# Mutating an antibody against Capnocytophaga nucleoid-associated protein C8P65_10292

The target is nucleoid-associated protein C8P65_10292 from Capnocytophaga: MFGNMMDMMGKLQEIKQKTDEAKEQLSNVLLEESTADGSVKVTITANREIKSISISDTLLEDKEALEDFLILTLNKAIAKATEKNEATLAAVAKQGLPFNF

The starting antibody Fv, with heavy (HC) and light (LC) chains each numbered sequentially: VH: QVQLVQSGAEVKKPGASVKVSCKASGYTSTRPSIEWVRQAPRQGLEWMGEIFLNDDYIRLNQKFKDRVTMTRDTSTSTVYMELSSLRSEDTAVYYCARRDAKYGLLYWGQGTLVTVSS VL: DIVMTQTPLSLSVTPGQPASISCRSSQSLLTTDGKNKLYWYLHKPGQPPQLLIYEASNRFSGVPDRFSGSGSGTDFTLKISRVEAEDVGVYYCMQKLNGLRTFGGGTKVEIK

Predicted starting complex, target first:
Amino acid sequence: MFGNMMDMMGKLQEIKQKTDEAKEQLSNVLLEESTADGSVKVTITANREIKSISISDTLLEDKEALEDFLILTLNKAIAKATEKNEATLAAVAKQGLPFNF
Amino acid sequence: QVQLVQSGAEVKKPGASVKVSCKASGYTSTRPSIEWVRQAPRQGLEWMGEIFLNDDYIRLNQKFKDRVTMTRDTSTSTVYMELSSLRSEDTAVYYCARRDAKYGLLYWGQGTLVTVSS
Amino acid sequence: DIVMTQTPLSLSVTPGQPASISCRSSQSLLTTDGKNKLYWYLHKPGQPPQLLIYEASNRFSGVPDRFSGSGSGTDFTLKISRVEAEDVGVYYCMQKLNGLRTFGGGTKVEIK
């Protein structure tokens, strides 16, 4: 009983450390999204930090379209980053827990 | 020169659907948006929504969210607005329009009369 | 949604006399670059709406100088200095600040 609790506590500590390491690595994972014509391009990390936005000069003459395409592209980028983030952390958690859990 | 040509007038029964087309031509921007506005006989102008011709971006007036479908055919530069579950109050002239960044809704189709009657 | 309130609902005007139409928005239409996103249209039956005034105060090309727009923020006015027979129709203000467009309820102008 006492040995099983020490083993479980050691396993939980290892999972925490691997999770913290995965969170750090996710900041180095770059993802890109763009409009269909490439007029707006966004680079985002898998921790949802926006690294760059590229905007075509022709779009600068239509502020309303620029705002619309920014919203579209940013929301797509955030969704992509969230999917990658959740998949990565779930994989770490699965490896750290007993398979019959 | 921007031109918008709409499909012809339609007569429909309550509960049916209508699909109005709007063909765009001319070059004023690389990201054309087509907007839909209707005018019922005793009502004012009412904005219904917009669709981009070259991208999958659609914005709808919440009033129509559940009954309006907008689609496009980029090969023919044509957009479609479909209004389902028609009621008598949907009798109106339906316009497609294209905005100009400076001038607002500047380019208008000729209008499509949709009559809903039993 | 930005609510646009137009007054009056209708005007009956003797030819050659002035007309004034008020439009009020539920929030400011003035952008940070100093432009009011407010537009005036004339709608005649059987024709698409035609643009008269853009960005609150600028006449569109070909619009007679008897039409003038004024106002800023939430309160806007369209004036016709001398109403002519061809000016008959329904006048609308429209906001184009962001997102959804909304129109005022319209003002019908008639000749008496």

All structures and binding changes here are computational predictions, not experimental observations.

## 1. HC R99L

HC R99, in CDR-H3, forms salt bridges with target D62 and E64. With leucine in its place, the modelled interface deteriorates, so the starting design remains the baseline. The mutant's contacts are uncertain, but losing a positive charge beside these acids is the likely cost.

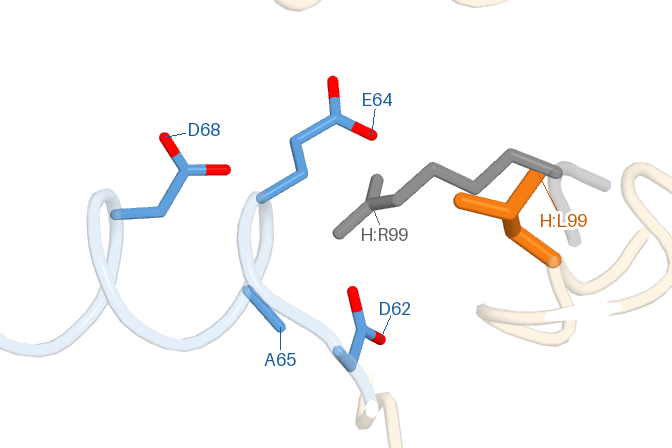
HC R99L near target D62 and E64, with the old side chain in gray, the new one in orange and target residues in blue. In every panel, a dashed line is a polar contact in that particular model; the description keeps to bonds found in a majority of the models.

## 2. HC R31Y, F52M, R99H and LC R101H

HC R31 pairs with target D37, HC F52 rests against target A65 and F69, and HC R99 and LC R101 both engage target E64. The combined mutant underperforms in silico and has no reliable pose. Histidine is mostly neutral, so it may replace arginine poorly, though no single mutation can be blamed.

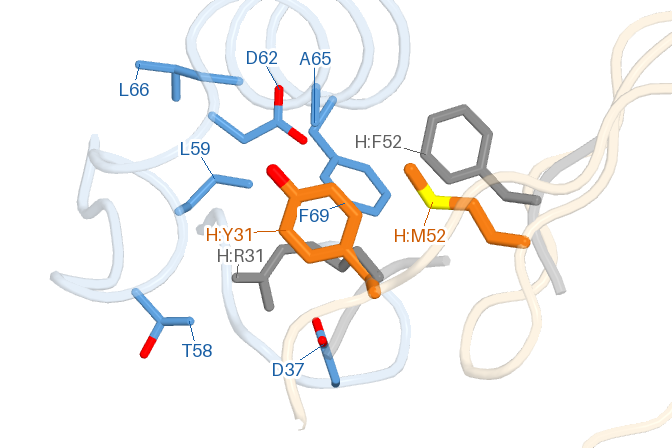
HC R31Y and F52M with target D37, L59, A65 and F69.

## 3. HC R59Y

Tyrosine replaces HC R59, the CDR-H2 residue that forms a salt bridge with target D68. The modelled interaction gets weaker. Where the ring settles is unclear, but its hydroxyl probably cannot make up for the lost charge pairing.

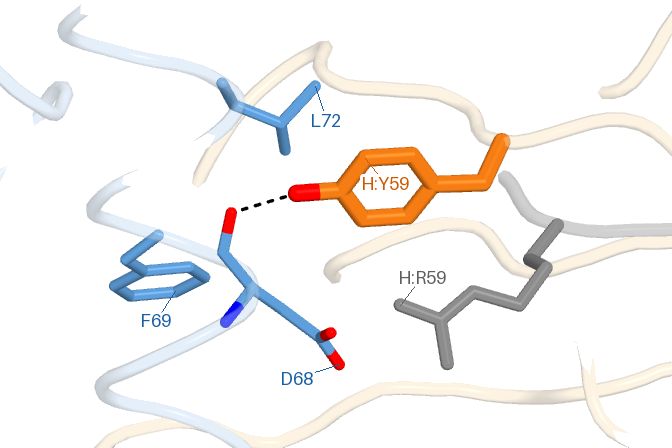
HC R59Y beside target D68, F69 and L72.

## 4. LC K96R

LC K96, in CDR-L3, makes a salt bridge with target E64. Swapping it for arginine leaves the modelled interaction essentially unchanged, and the baseline keeps lysine. Arginine forms the same bridge, suggesting that charge matters more here than exact shape.

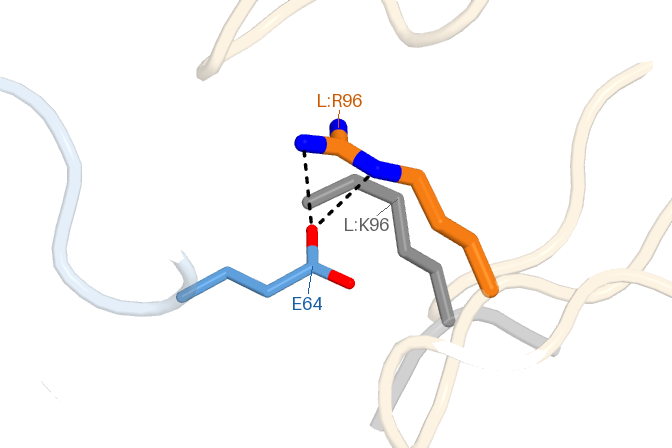
LC K96R next to target E64.

## 5. HC Y57F

HC Y57, in CDR-H2, lies against target D68 and L72, and phenylalanine removes only its hydroxyl. The mutant roughly matches the baseline in silico and is not carried forward. Its contacts cannot be assigned with confidence, but the hydroxyl appears dispensable.

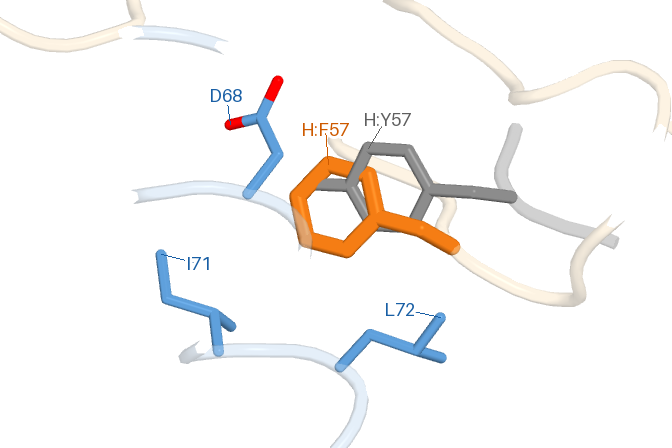
HC Y57F with target D68, I71 and L72.

## 6. HC Y57R

The same tyrosine over target D68 and L72 now becomes arginine. This time the modelled interface deteriorates, and no dependable pose emerges. A positive charge might seem suited to target D68, yet this stretch of helix apparently prefers an aromatic ring at HC 57.

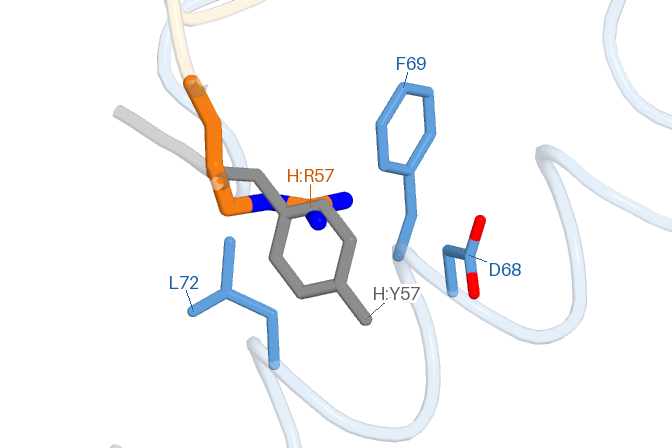
HC Y57R with target D68, F69 and L72.

## 7. HC R31S, Y57A, R99P and LC R101N

These mutations replace the arginines paired with target D37, D62 and E64, along with the ring against target D68 and L72. The modelled interaction weakens, and the mutant cannot be placed reliably. Lost charge, lost packing and proline's constraint on CDR-H3 could each contribute.

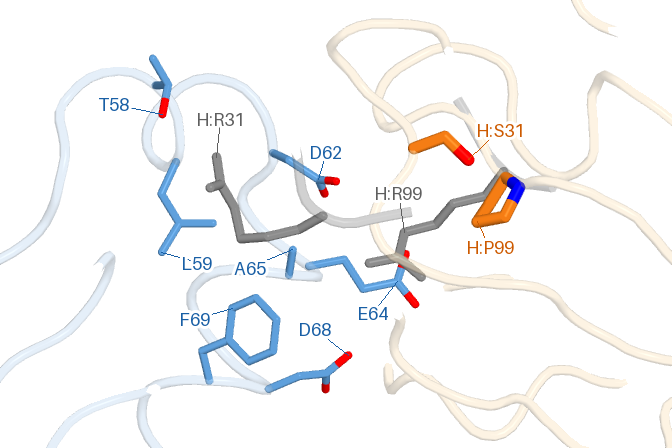
HC R31S and R99P laid onto the baseline pose, near target L59, D62, E64 and F69.

## 8. HC F52K

Lysine replaces HC F52, the CDR-H2 ring that covers target A65 and F69. In silico, the mutant underperforms. Its geometry is unresolved, but a flexible, charged side chain is plausibly a poor match for this nonpolar patch.

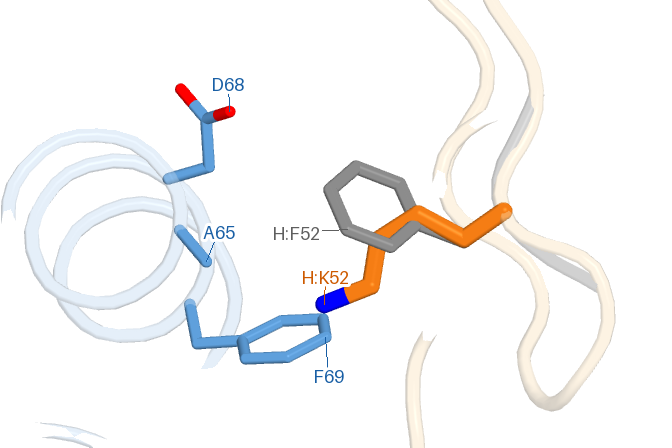
HC F52K laid onto the baseline pose, with target A65, D68 and F69.

## 9. HC R31F

Besides pairing with target D37, HC R31 in CDR-H1 hydrogen-bonds to target T58 and touches L59 and F69. With phenylalanine there, the modelled interface holds about level, and the baseline stays as it is.

The ring packs against target D37, S39, L59 and F69, while HC D55 loses its packing on target A36. Nonpolar contact may offset the missing polar bonds, so this arginine seems replaceable.

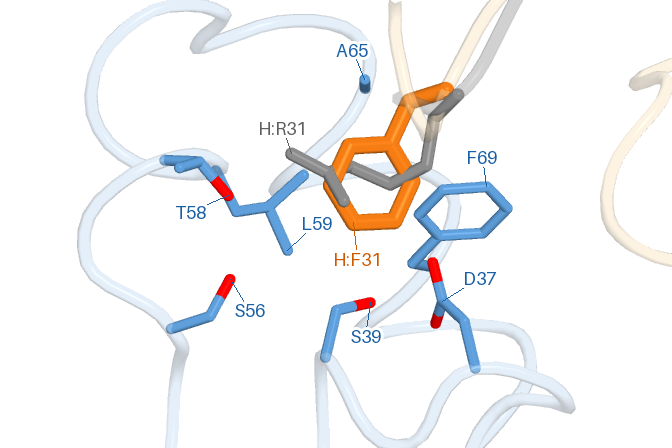
HC R31F among target D37, S39, T58, L59 and F69.

## 10. HC F52K, D55N, R99K and LC N98R

HC F52 covers target A65 and F69, HC D55 hydrogen-bonds to the backbone of target A36, HC R99 bridges target D62 and E64, and LC N98 only grazes target E67. Mutating them together makes the modelled interaction weaker and leaves the pose in doubt. HC F52K is unfavorable alone and may explain the result, while the other mutations cannot be judged separately.

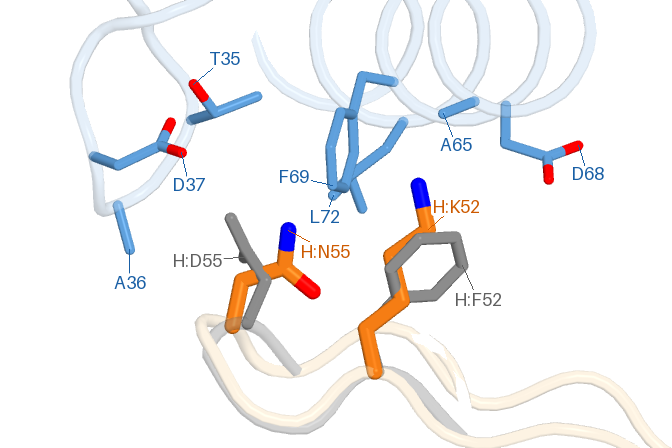
HC D55N and F52K laid onto the baseline pose, near target A36, D37, A65 and F69.

## 11. HC F52Y

Tyrosine adds a hydroxyl to the HC F52 ring that sits on target A65 and F69. The modelled interface improves, and this mutant becomes the baseline.

HC Y52 retains that packing, and also touches and hydrogen-bonds to target D68. Nearby, HC Y57 gains contact with target I71, while HC D55 stops packing on target A36. The benefit probably comes from reaching a polar partner while still covering the nonpolar patch.

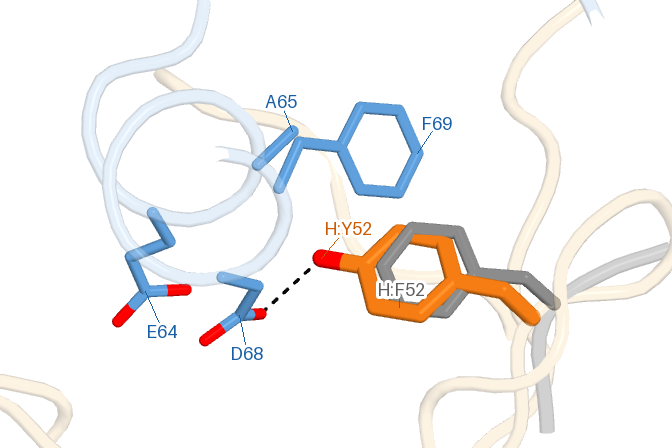
HC F52Y with target E64, A65, D68 and F69.

## 12. HC D55E

In the new baseline, HC D55 in CDR-H2 hydrogen-bonds to the backbone of target A36 and touches target F69 and L72. Glutamate lengthens it by one carbon. The modelled interaction gets stronger, so HC D55E joins F52Y in the baseline.

HC E55 packs against target T35, A36 and F69 and hydrogen-bonds to the backbone of both A36 and D37. Better reach into this target loop seems to outweigh sitting near the negative charge of D37.

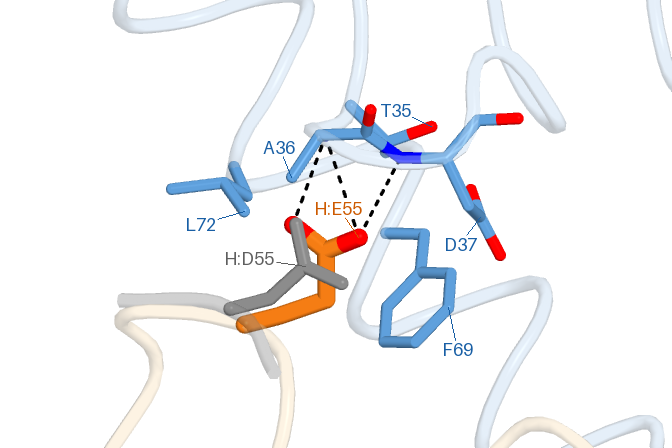
HC D55E with target T35, A36, D37, F69 and L72.

## 13. HC Y52I

Isoleucine replaces HC Y52, which spans target A65, D68 and F69 and hydrogen-bonds to D68. The modelled interface deteriorates sharply, and tyrosine stays.

HC I52 reaches only target F69. Other contacts shift too: HC E55 loses its hydrogen bond to the target D37 backbone, and HC E50 comes close to the like-charged target E64. Hydrophobicity alone appears insufficient, perhaps because a short, branched side chain cannot span the surface that a flat ring covers.

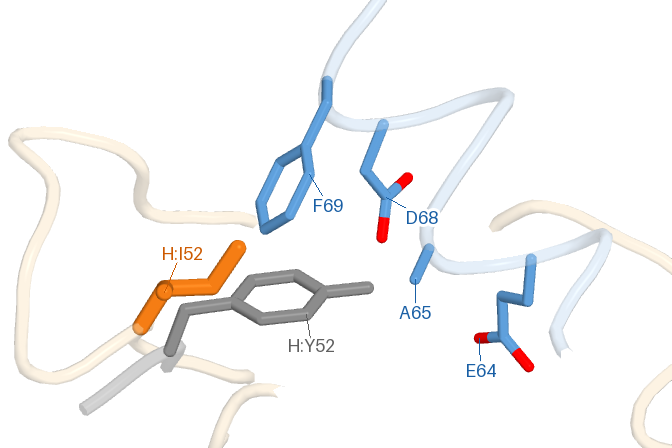
HC Y52I with target E64, A65, D68 and F69.

## 14. HC Y52R, E55F, Y57N and LC R101I

HC Y52 and Y57 line the target helix around D68, HC E55 holds the target loop at A36, and LC R101 pairs with target E64. Replacing them all gives a mutant that underperforms by a wide margin in silico. No trustworthy pose is available, but the combined loss of ring packing, hydrogen bonds and charge pairing is a plausible cause.

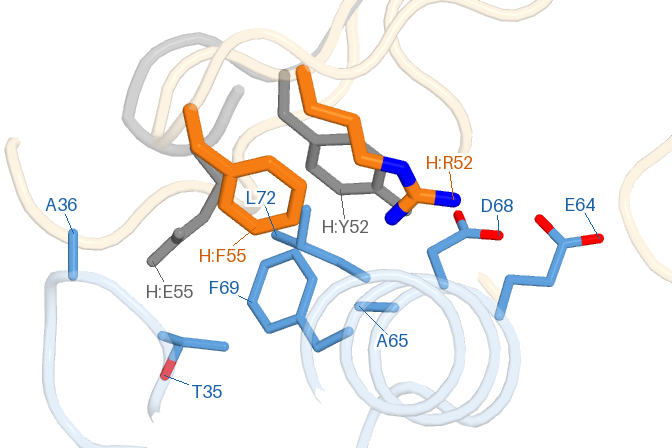
HC E55F and Y52R laid onto the baseline pose, near target T35, A36, A65, D68 and F69.

## 15. HC R31V, Y57F and LC T31D, N98R

HC R31 contacts target D37, T58, L59 and F69, and HC Y57 lies against target D68, I71 and L72. Neither LC T31, in CDR-L1, nor LC N98 touches the target consistently. The mutant outperforms the baseline in silico, and all four mutations are kept.

HC V31 packs against target D62, A65 and F69, and its backbone hydrogen-bonds to D62. LC D31 forms a salt bridge with target K63. HC F57 stays on target D68 and I71, LC R98 finds no steady partner, and HC E55 loses its hydrogen bond to the target D37 backbone. The new contacts of HC V31 and LC D31 could explain the gain, but neither mutation is tested alone.

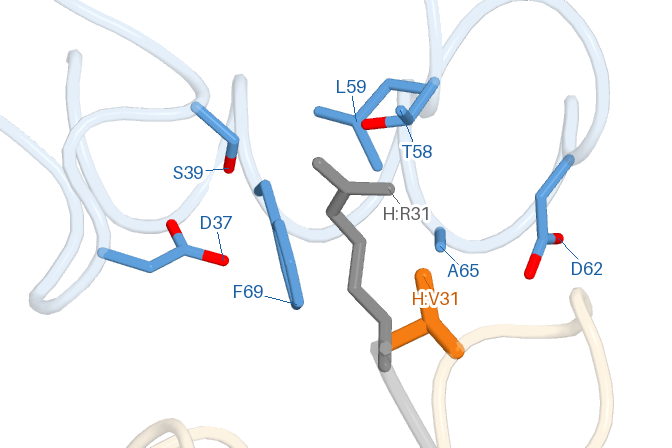
HC R31V among target D37, L59, D62, A65 and F69.

## What this target wants from a binder

The best design carries HC R31V, F52Y, D55E and Y57F with LC T31D and N98R. It far outperforms the starting design in silico, and its interface is predicted with moderate confidence.

Its sequence is: VH: QVQLVQSGAEVKKPGASVKVSCKASGYTSTVPSIEWVRQAPRQGLEWMGEIYLNEDFIRLNQKFKDRVTMTRDTSTSTVYMELSSLRSEDTAVYYCARRDAKYGLLYWGQGTLVTVSS VL: DIVMTQTPLSLSVTPGQPASISCRSSQSLLDTDGKNKLYWYLHKPGQPPQLLIYEASNRFSGVPDRFSGSGSGTDFTLKISRVEAEDVGVYYCMQKLRGLRTFGGGTKVEIK

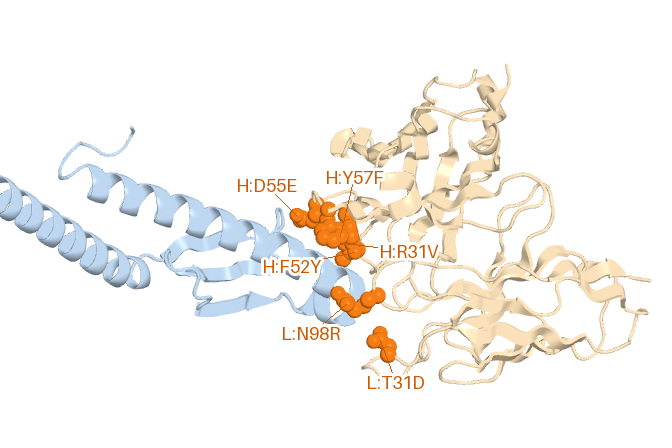
The whole final complex, with the target in pale blue, the binder in pale orange and side chains that differ from the start as orange spheres.

The predictions favor positive charges facing the target's acidic stretch: HC R99 at D62 and E64, HC R59 at D68, and lysine or arginine at LC 96 beside E64. LC R101 also pairs with target E64, though it is never mutated alone.

They also favor aromatic rings along the target helix. Tyrosine does best at HC 52, covering target A65 and F69 while bonding to D68, and either tyrosine or phenylalanine serves at HC 57. At HC 55, glutamate suits the target's T35–D37 loop better than aspartate. HC 31 tolerates a nonpolar side chain, and an acid at LC 31 can meet target K63, although its benefit is not isolated.

The changes to avoid, by these predictions, are removing the charge at HC 59 or HC 99, putting a positive residue in place of the ring at HC 52 or HC 57, and shrinking HC 52 to a branched aliphatic side chain.